Our target is the small ribosomal subunit protein bS16c from Caryophyllales.

Here is its sequence: MVKLRLKRCGRKQRAVYRIVAIDVRSRREGRDLQKVGFYDPIKNKTYLNVPAILYFIQKGAQPTETVYDILKRAAVFKEFHFNQTKFN

And here is the starting nanobody, numbered sequentially along the chain: DVQLVESGGGLVQPGGSLRLSCAASGRTSYTYTMGWFRQAPGKEREFIGAIRLSDGSTYYAVSEKGRFTISRDNSKNTLYLQMNSLRPEDTAVYYCAASPLLYIRTSEMRYDYWGQGTLVTVSS

Predicted complex (target, then binder):
């Protein structure tokens, strides 16, 4: 099973996060399949490789709850047209 | 994108039954769970139940257990809600929803694709 998860990196007190596609089925020593984004909570910056993210999701990759929240705020799943009642 | 269209709503007498349908089309490869919600006048949108498309497992809100059944057809493109023993309190707009999440969630915030809804009125 492939997951989309945050991987903490950066220096002490300056943590930033990579968004990575990772295969959790294999015994491994922290190898990632692909970096698909970057999240800096201190500077409130988010970089998303949306085509890669959607490609992995289409193949069955599962975002963690935190990654899902990031993707939703970035409107990755959003349709081009919204019905007014969608958000009531 | 994914498009969801509900049908089967209408007027039904108390004690009656009704089956709602939800046709899914478009890029359904992004969806792994589907569910039913309803919204009665003046109330918040309420979770009814959901199904995981990979294995057909279902989860129902405790209040709806036993009266409502979620199923899908063999083609996997149509979701059903069978409602039995209907009461005036079941009067609401019923919505079909879909999520890219593999595990069933009960919060509407975890569903990203929605239909326009179908009105069910339970009245004599």
């Amino acid at each position: 099973m492939v997951k989309l998860r945050l991987k903490r990196c950066g220096r002490k007190q300056r943590a930033v996060y990579r968004i990575v596609a990772i295969d959790v089925r294999s015994r491994r020593e922290g190898r990632d399949l692909q970096k698909v984004g970057f999240y800096d909570p201190i500077k409130n910056k988010t970089y998303l490789n949306v085509p890669a993210i959607l490609y992995f999701i289409q193949k069955g990759a599962q975002p963690t709850e935190t990654v899902y929240d990031i993707l939703k705020r970035a409107a990755v799943f959003k349709e081009f047209h919204f019905n007014q009642t969608k958000f009531n | 994108d994914v498009q969801l269209v509900e049908s089967g709503g209408g007027l039904v007498q108390p004690g009656g039954s009704l089956r709602l349908s939800c046709a899914a089309s478009g890029r359904t490869s992004y969806t792994y769970t589907m569910g039913w919600f309803r919204q009665a006048p003046g109330k918040e949108r309420e979770f009814i139940g959901a199904i995981r498309l990979s294995d057909g497992s279902t989860y129902y809100a405790v209040s709806e257990k036993g009266r409502f059944t979620i199923s899908r057809d063999n083609s996997k493109n149509t979701l059903y809600l069978q409602m039995n023993s209907l009461r005036p309190e079941d009067t609401a707009v019923y919505y079909c929803a879909a999520s890219p999440l593999l595990y069933i969630r009960t919060s509407e915030m975890r569903y990203d694709y929605w239909g326009q809804g179908t009105l069910v009125t339970v009245s004599s």

Everything we say about structures and binding comes from computed predictions, and none of it has been measured.

We begin in the binder's CDR3 with D112W, for which the computed result is weaker binding to the target. A small acidic side chain gives way to a bulky aromatic one. Neither version can be placed on the target with confidence, so we have no contacts to explain the difference. The starting design remains the template, meaning the best design so far, on which we make the next replacement.

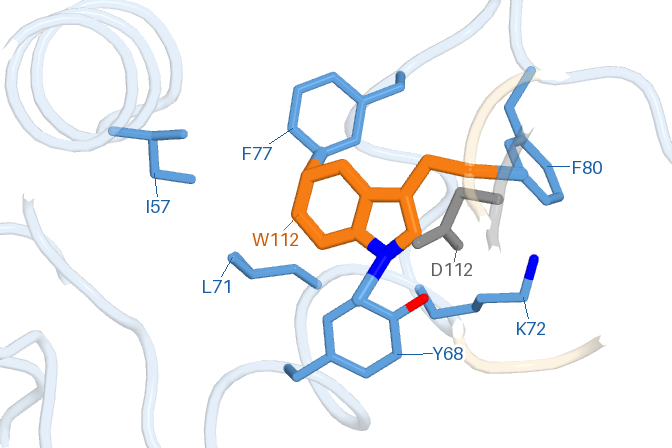
D112W with target residues including Y68, K72 and F77, showing the old side chain in gray, the new one in orange and the target's residues in blue. In every panel, a dashed line is a polar contact in that particular model; a bond that most other predictions lack is treated as absent in the text.

P100V, also in CDR3, yields a binder predicted to grip the target far more firmly than the template does. We now have a credible pose. V100 rests against the target's Y68 and F77, and its backbone hydrogen-bonds to Q62 in a target loop. Proline restricts the backbone and lacks an amide hydrogen, so valine may let CDR3 settle into place while supplying a compact hydrophobic group. We carry P100V forward.

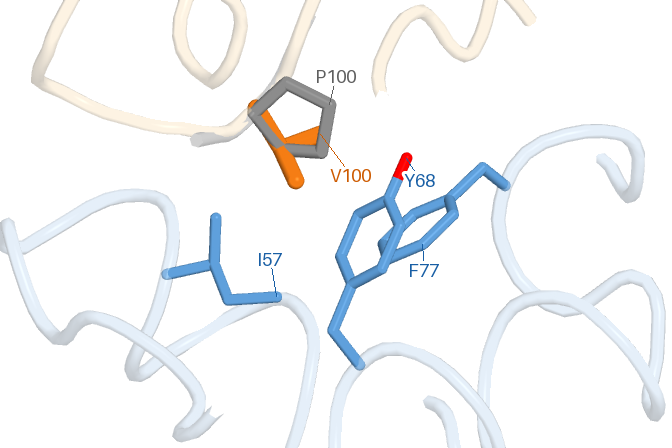
P100V beside the target's I57, Y68 and F77.

Next we flag Y32R in CDR1, whose predicted binding is probably indistinguishable from the template's. Like tyrosine, arginine hydrogen-bonds to the backbone of the target's I57 and Q58. It gives up packing against I57, which the binder's V100 now touches. Elsewhere, binder S29 loses contact with target Q58, and binder M109 loses its backbone hydrogen bond to target K72. Keeping a hydrogen-bond donor at position 32 may be enough. The template stays.

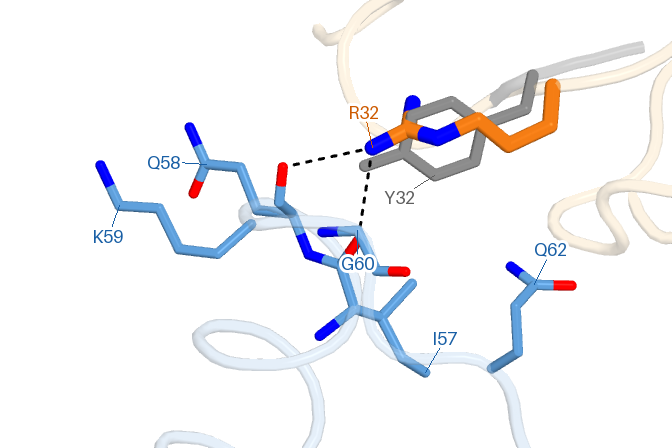
Y32R with the target's I57, Q58, K59, G60 and Q62.

For D112L, we compute much weaker binding. In the template, D112 forms a salt bridge with the target's K72, hydrogen-bonds to its Y68, and lies against both Y68 and F77. Leucine has a similar branched shape but can make neither polar interaction, which may be why the complex no longer has a reliable pose. We keep aspartate.

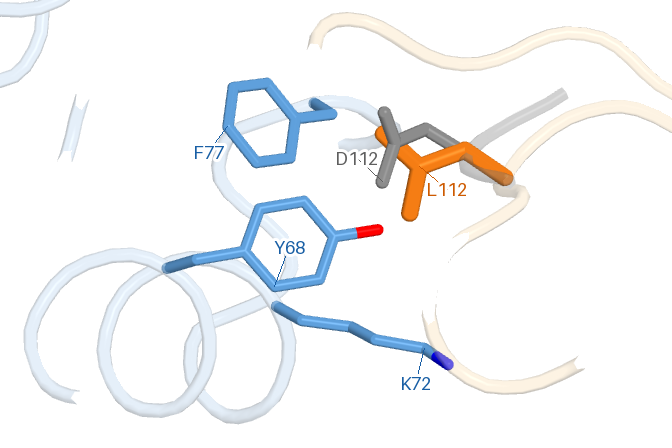
D112L among the target's Y68, K72 and F77.

Y103K, in CDR3, gives a binder expected to hold the target more firmly than the template does. Neither tyrosine nor lysine makes a lasting contact with the target here, and the binder's M109 even loses its backbone hydrogen bond to the target's K72. The contacts do not explain this gain. Y103K joins P100V in the template.

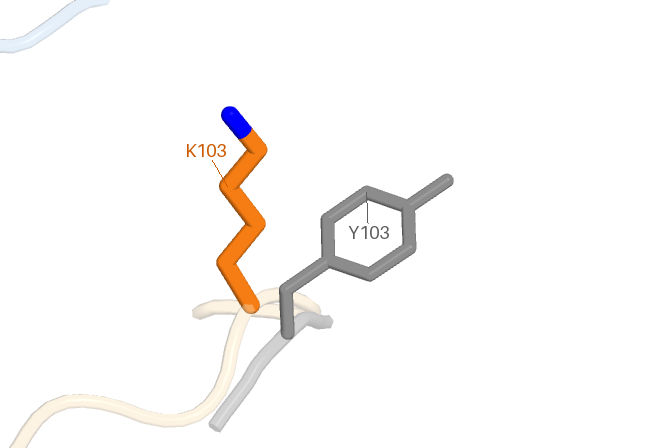
Y103K, with no target residue near enough to be drawn.

Now consider D112R, which in the model is probably far looser than the template. Aspartate's contacts with the target's Y68, K72 and F77 give way to a pose too uncertain to read. Arginine is longer and reverses the charge beside that lysine, so crowding and repulsion are both plausible causes. We set it aside.

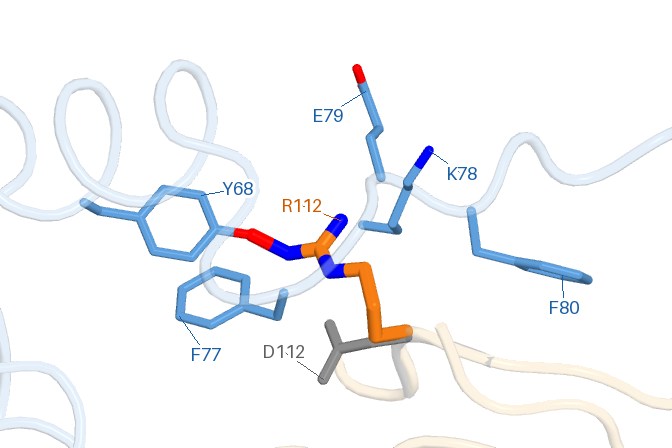
D112R near the target's Y68, F77 and E79, with the old binder laid onto the new pose.

The computation for L101S, in CDR3, gives much weaker binding. L101 sits against the target's P63 and Y68, two rings that offer good surfaces for a hydrophobic side chain. With small, polar serine there is no dependable pose, suggesting that this packing helps anchor the loop. Leucine stays in the template.

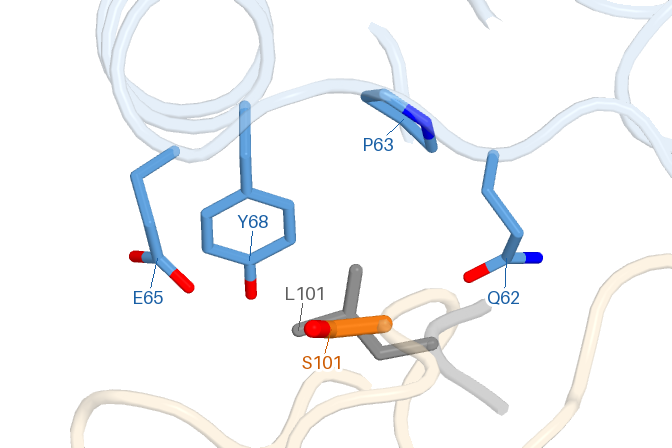
L101S with the target's Q62, P63, E65 and Y68.

Back in CDR1, Y32E yields a binder predicted to grip less firmly than the template. Y32 at this point hydrogen-bonds to the target backbone at I57, Q58 and G60, whereas glutamate only grazes the target's G60 and Q62. Backbone carbonyls need a hydrogen-bond donor. Tyrosine and arginine can supply one and charged glutamate cannot, which would account for both replacements at this position. We retain Y32.

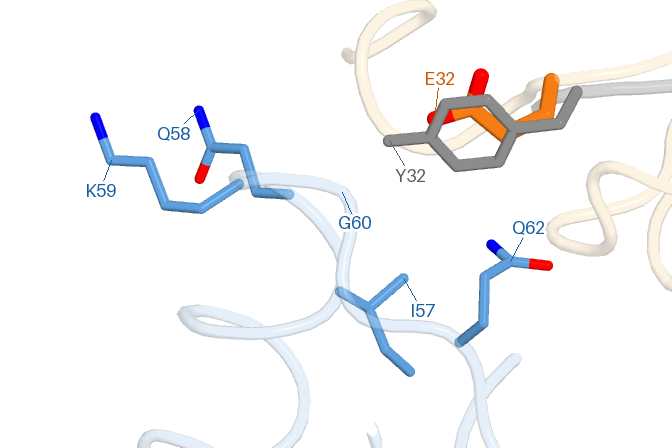
Y32E alongside the target's I57, Q58, G60 and Q62.

In this step we return to D112L, now on the template containing K103, and the predicted binding is probably far looser. This time we have a pose to inspect. Leucine still touches the target's Y68 and F77, but the hydrogen bond to Y68 and the salt bridge to K72 are gone. Its neighbours suffer too: binder Y111 loses its backbone hydrogen bond to target K72, and binder Y113 comes away from target F77. Packing alone seems insufficient at position 112, and the template is unchanged.

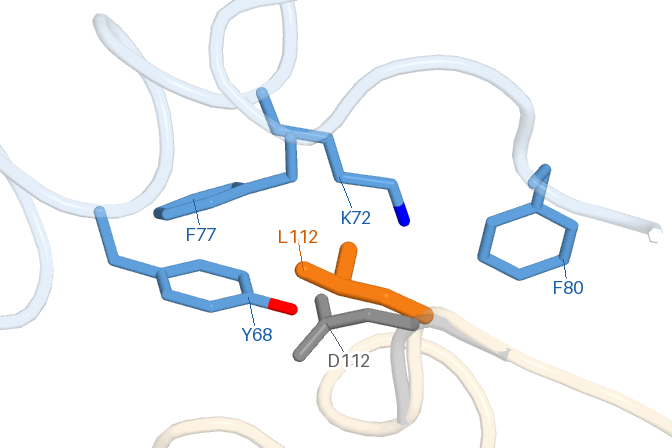
D112L with the target's Y68, K72, F77 and F80, the old binder overlaid on the new pose.

For L101V, the computed binding is much weaker. Valine touches the same target residues as leucine, P63 and Y68, so the list of partners does not explain the drop. Valine is shorter and branches closer to the backbone, and it may fill the space less well. Together with serine, it suggests that this position needs reach as well as hydrophobicity. We keep L101.

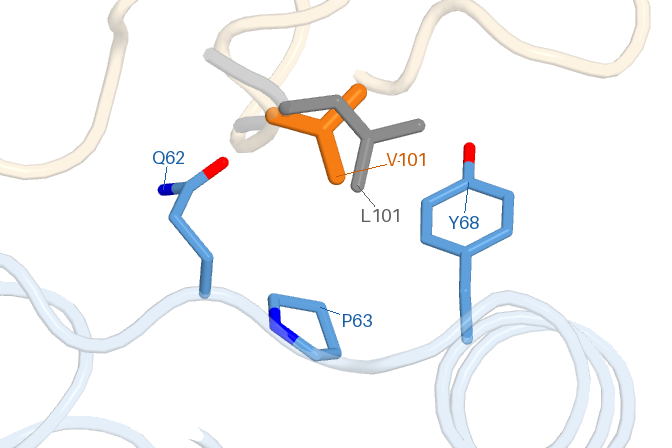
L101V next to the target's Q62, P63 and Y68.

D112N produces a binder modelled to grip about as firmly as the template. Asparagine keeps the hydrogen bond to the target's Y68 and the contact with its F77, while giving up the K72 salt bridge and the packing against Y68. In exchange, it touches and hydrogen-bonds to the target's E79, and the binder's M109 gains packing and a backbone hydrogen bond with target K72. So the charge appears dispensable when a small polar side chain finds compensating contacts. With no clear gain, D112 stays.

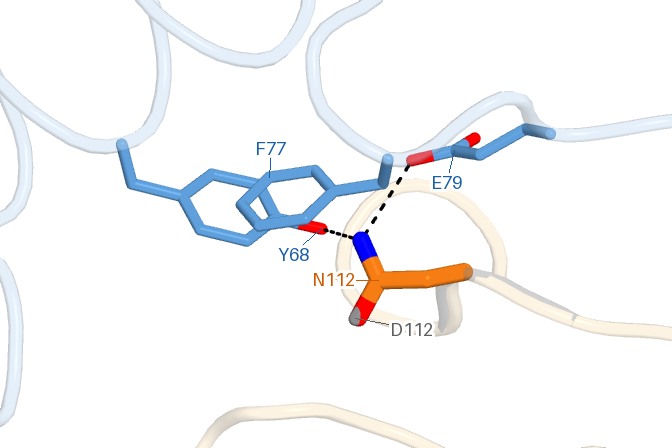
D112N with the target's Y68, F77 and E79, the old binder superimposed on the new pose.

Turning to S29N in CDR1, we probably cannot tell its predicted binding from the template's. Serine and asparagine both lean against Q58 on a target helix. The larger amide finds no additional partner, which fits the even result, and we stay with serine.

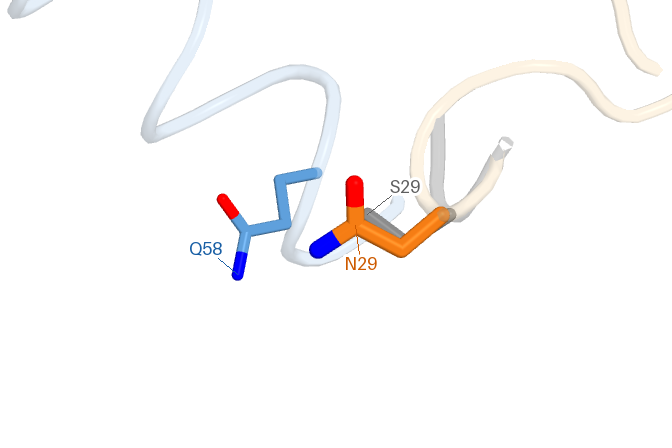
S29N beside the target's Q58.

Next door, for Y30L, we compute tighter binding. Tyrosine contacts the target's L54 and Q58, and leucine keeps these while also reaching I57 on the same helix. The binder's R27 and S29 both gain hydrogen bonds to target Q58. The smaller hydrophobic side chain may let CDR1 sit more snugly, bringing its neighbours into range. Y30L enters the template alongside P100V and Y103K.

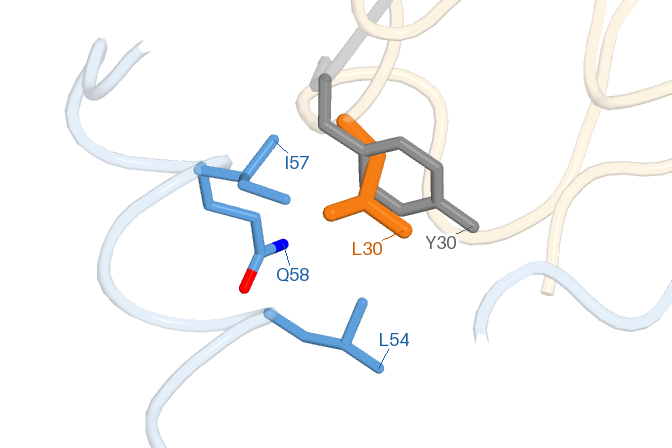
Y30L with the target's L54, I57 and Q58.

R110Y, in CDR3, yields a binder expected to hold on about as firmly as the template. Arginine forms salt bridges with E65 and D69 on a target helix. Tyrosine loses them, but hydrogen-bonds to E65 and lies against it. Both versions touch the target's Y68 and hydrogen-bond to it through their backbone. The trade appears roughly even, and R110 remains.

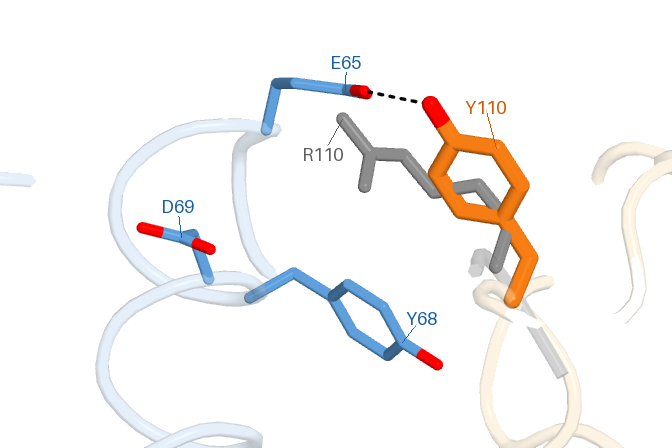
R110Y among the target's E65, Y68 and D69.

We also flag R105Y in CDR3, probably indistinguishable from the template in predicted binding. Arginine's salt bridge with the target's E65 dwindles to a glancing contact, and binder Y32 loses its hydrogen bond to the backbone of target Q58. That salt bridge may contribute little, perhaps because the binder's R110 also pairs with E65. We leave the template as it is.

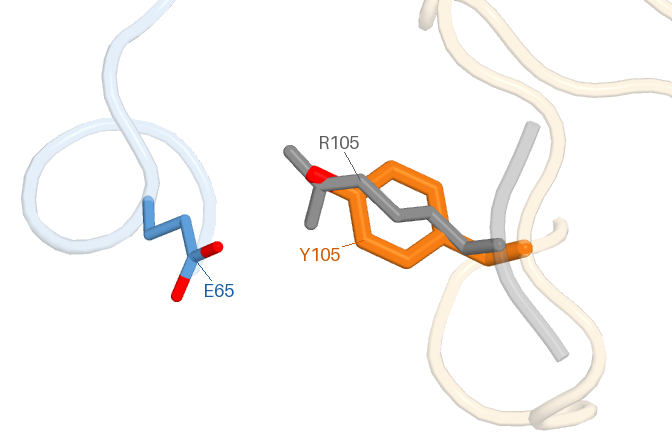
R105Y near the target's E65.

For V100W, the calculation gives weaker binding. In the current template, valine nestles among the target's I57, Y68 and F77. Tryptophan keeps the backbone hydrogen bond to target Q62 and the contact with I57, but trades Y68 and F77 for the target's L54 and L71. Meanwhile, binder M109 loses its backbone hydrogen bond to target Y68, and binder D112 and Y113 both lose touch with target F77. The large ring seems to displace the rest of CDR3, and we keep valine.

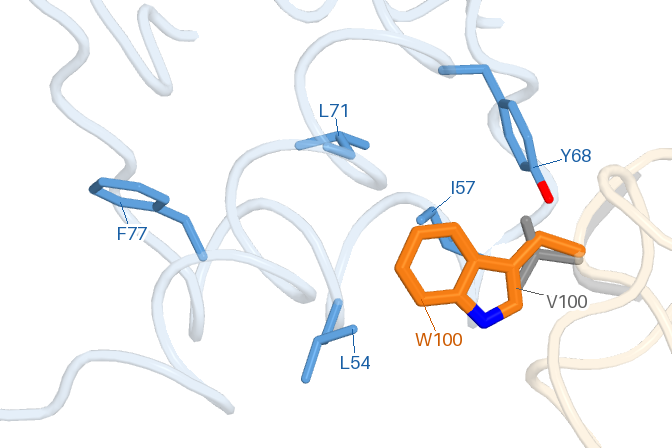
V100W with the target's L54, I57, Y68, L71 and F77.

S29T gives a binder predicted to grip about as firmly as the template. Serine now hydrogen-bonds to the target's Q58, and threonine does the same. Both carry a hydroxyl, and the extra methyl group appears neither to help nor to hinder. S29 stays.

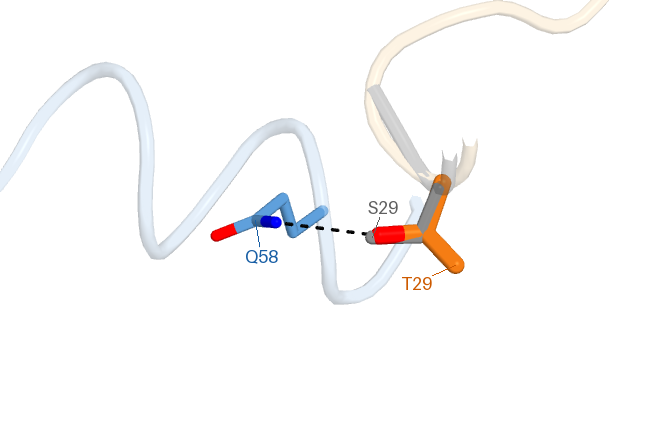
S29T next to the target's Q58.

The best design overall therefore carries Y30L, P100V and Y103K. It has a confidently modelled interface and is predicted to bind far better than the start.

Here is its sequence: DVQLVESGGGLVQPGGSLRLSCAASGRTSLTYTMGWFRQAPGKEREFIGAIRLSDGSTYYAVSEKGRFTISRDNSKNTLYLQMNSLRPEDTAVYYCAASVLLKIRTSEMRYDYWGQGTLVTVSS

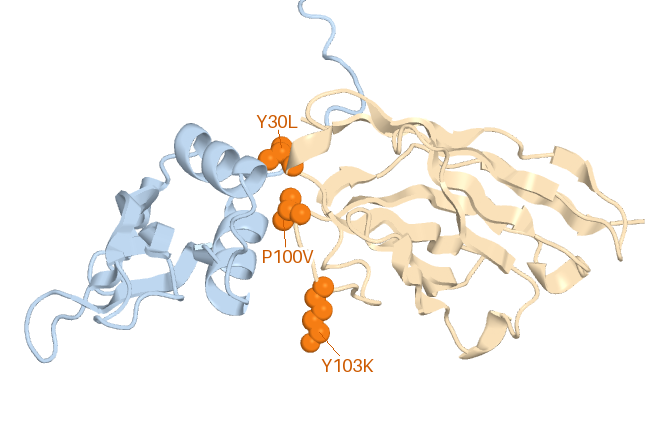
The whole final complex, with the target pale blue, the binder pale orange and the side chains that differ from the start as orange spheres.

So what does this target want from a binder? The predictions favor well-fitted hydrophobic side chains in CDR3: valine at 100 against the target's I57, Y68 and F77, and leucine at 101 against its P63 and Y68. Around them, the binder's backbone hydrogen-bonds to the target's Q62, Y68 and K72. At binder position 112, they favor a short polar residue, aspartate or asparagine, that can hydrogen-bond to target Y68.

In CDR1, they favor leucine over tyrosine at 30, against the target's L54, I57 and Q58, and a donor such as tyrosine or arginine at 32 to meet the target's backbone. Binder positions 29, 105 and 110 tolerate the replacements we have seen, and lysine is preferred to tyrosine at 103 for reasons the contacts leave open. The binder residues to avoid, on these predictions, are proline or tryptophan at 100, the shorter serine or valine at 101, glutamate at 32, and hydrophobic, bulky or positively charged side chains at 112.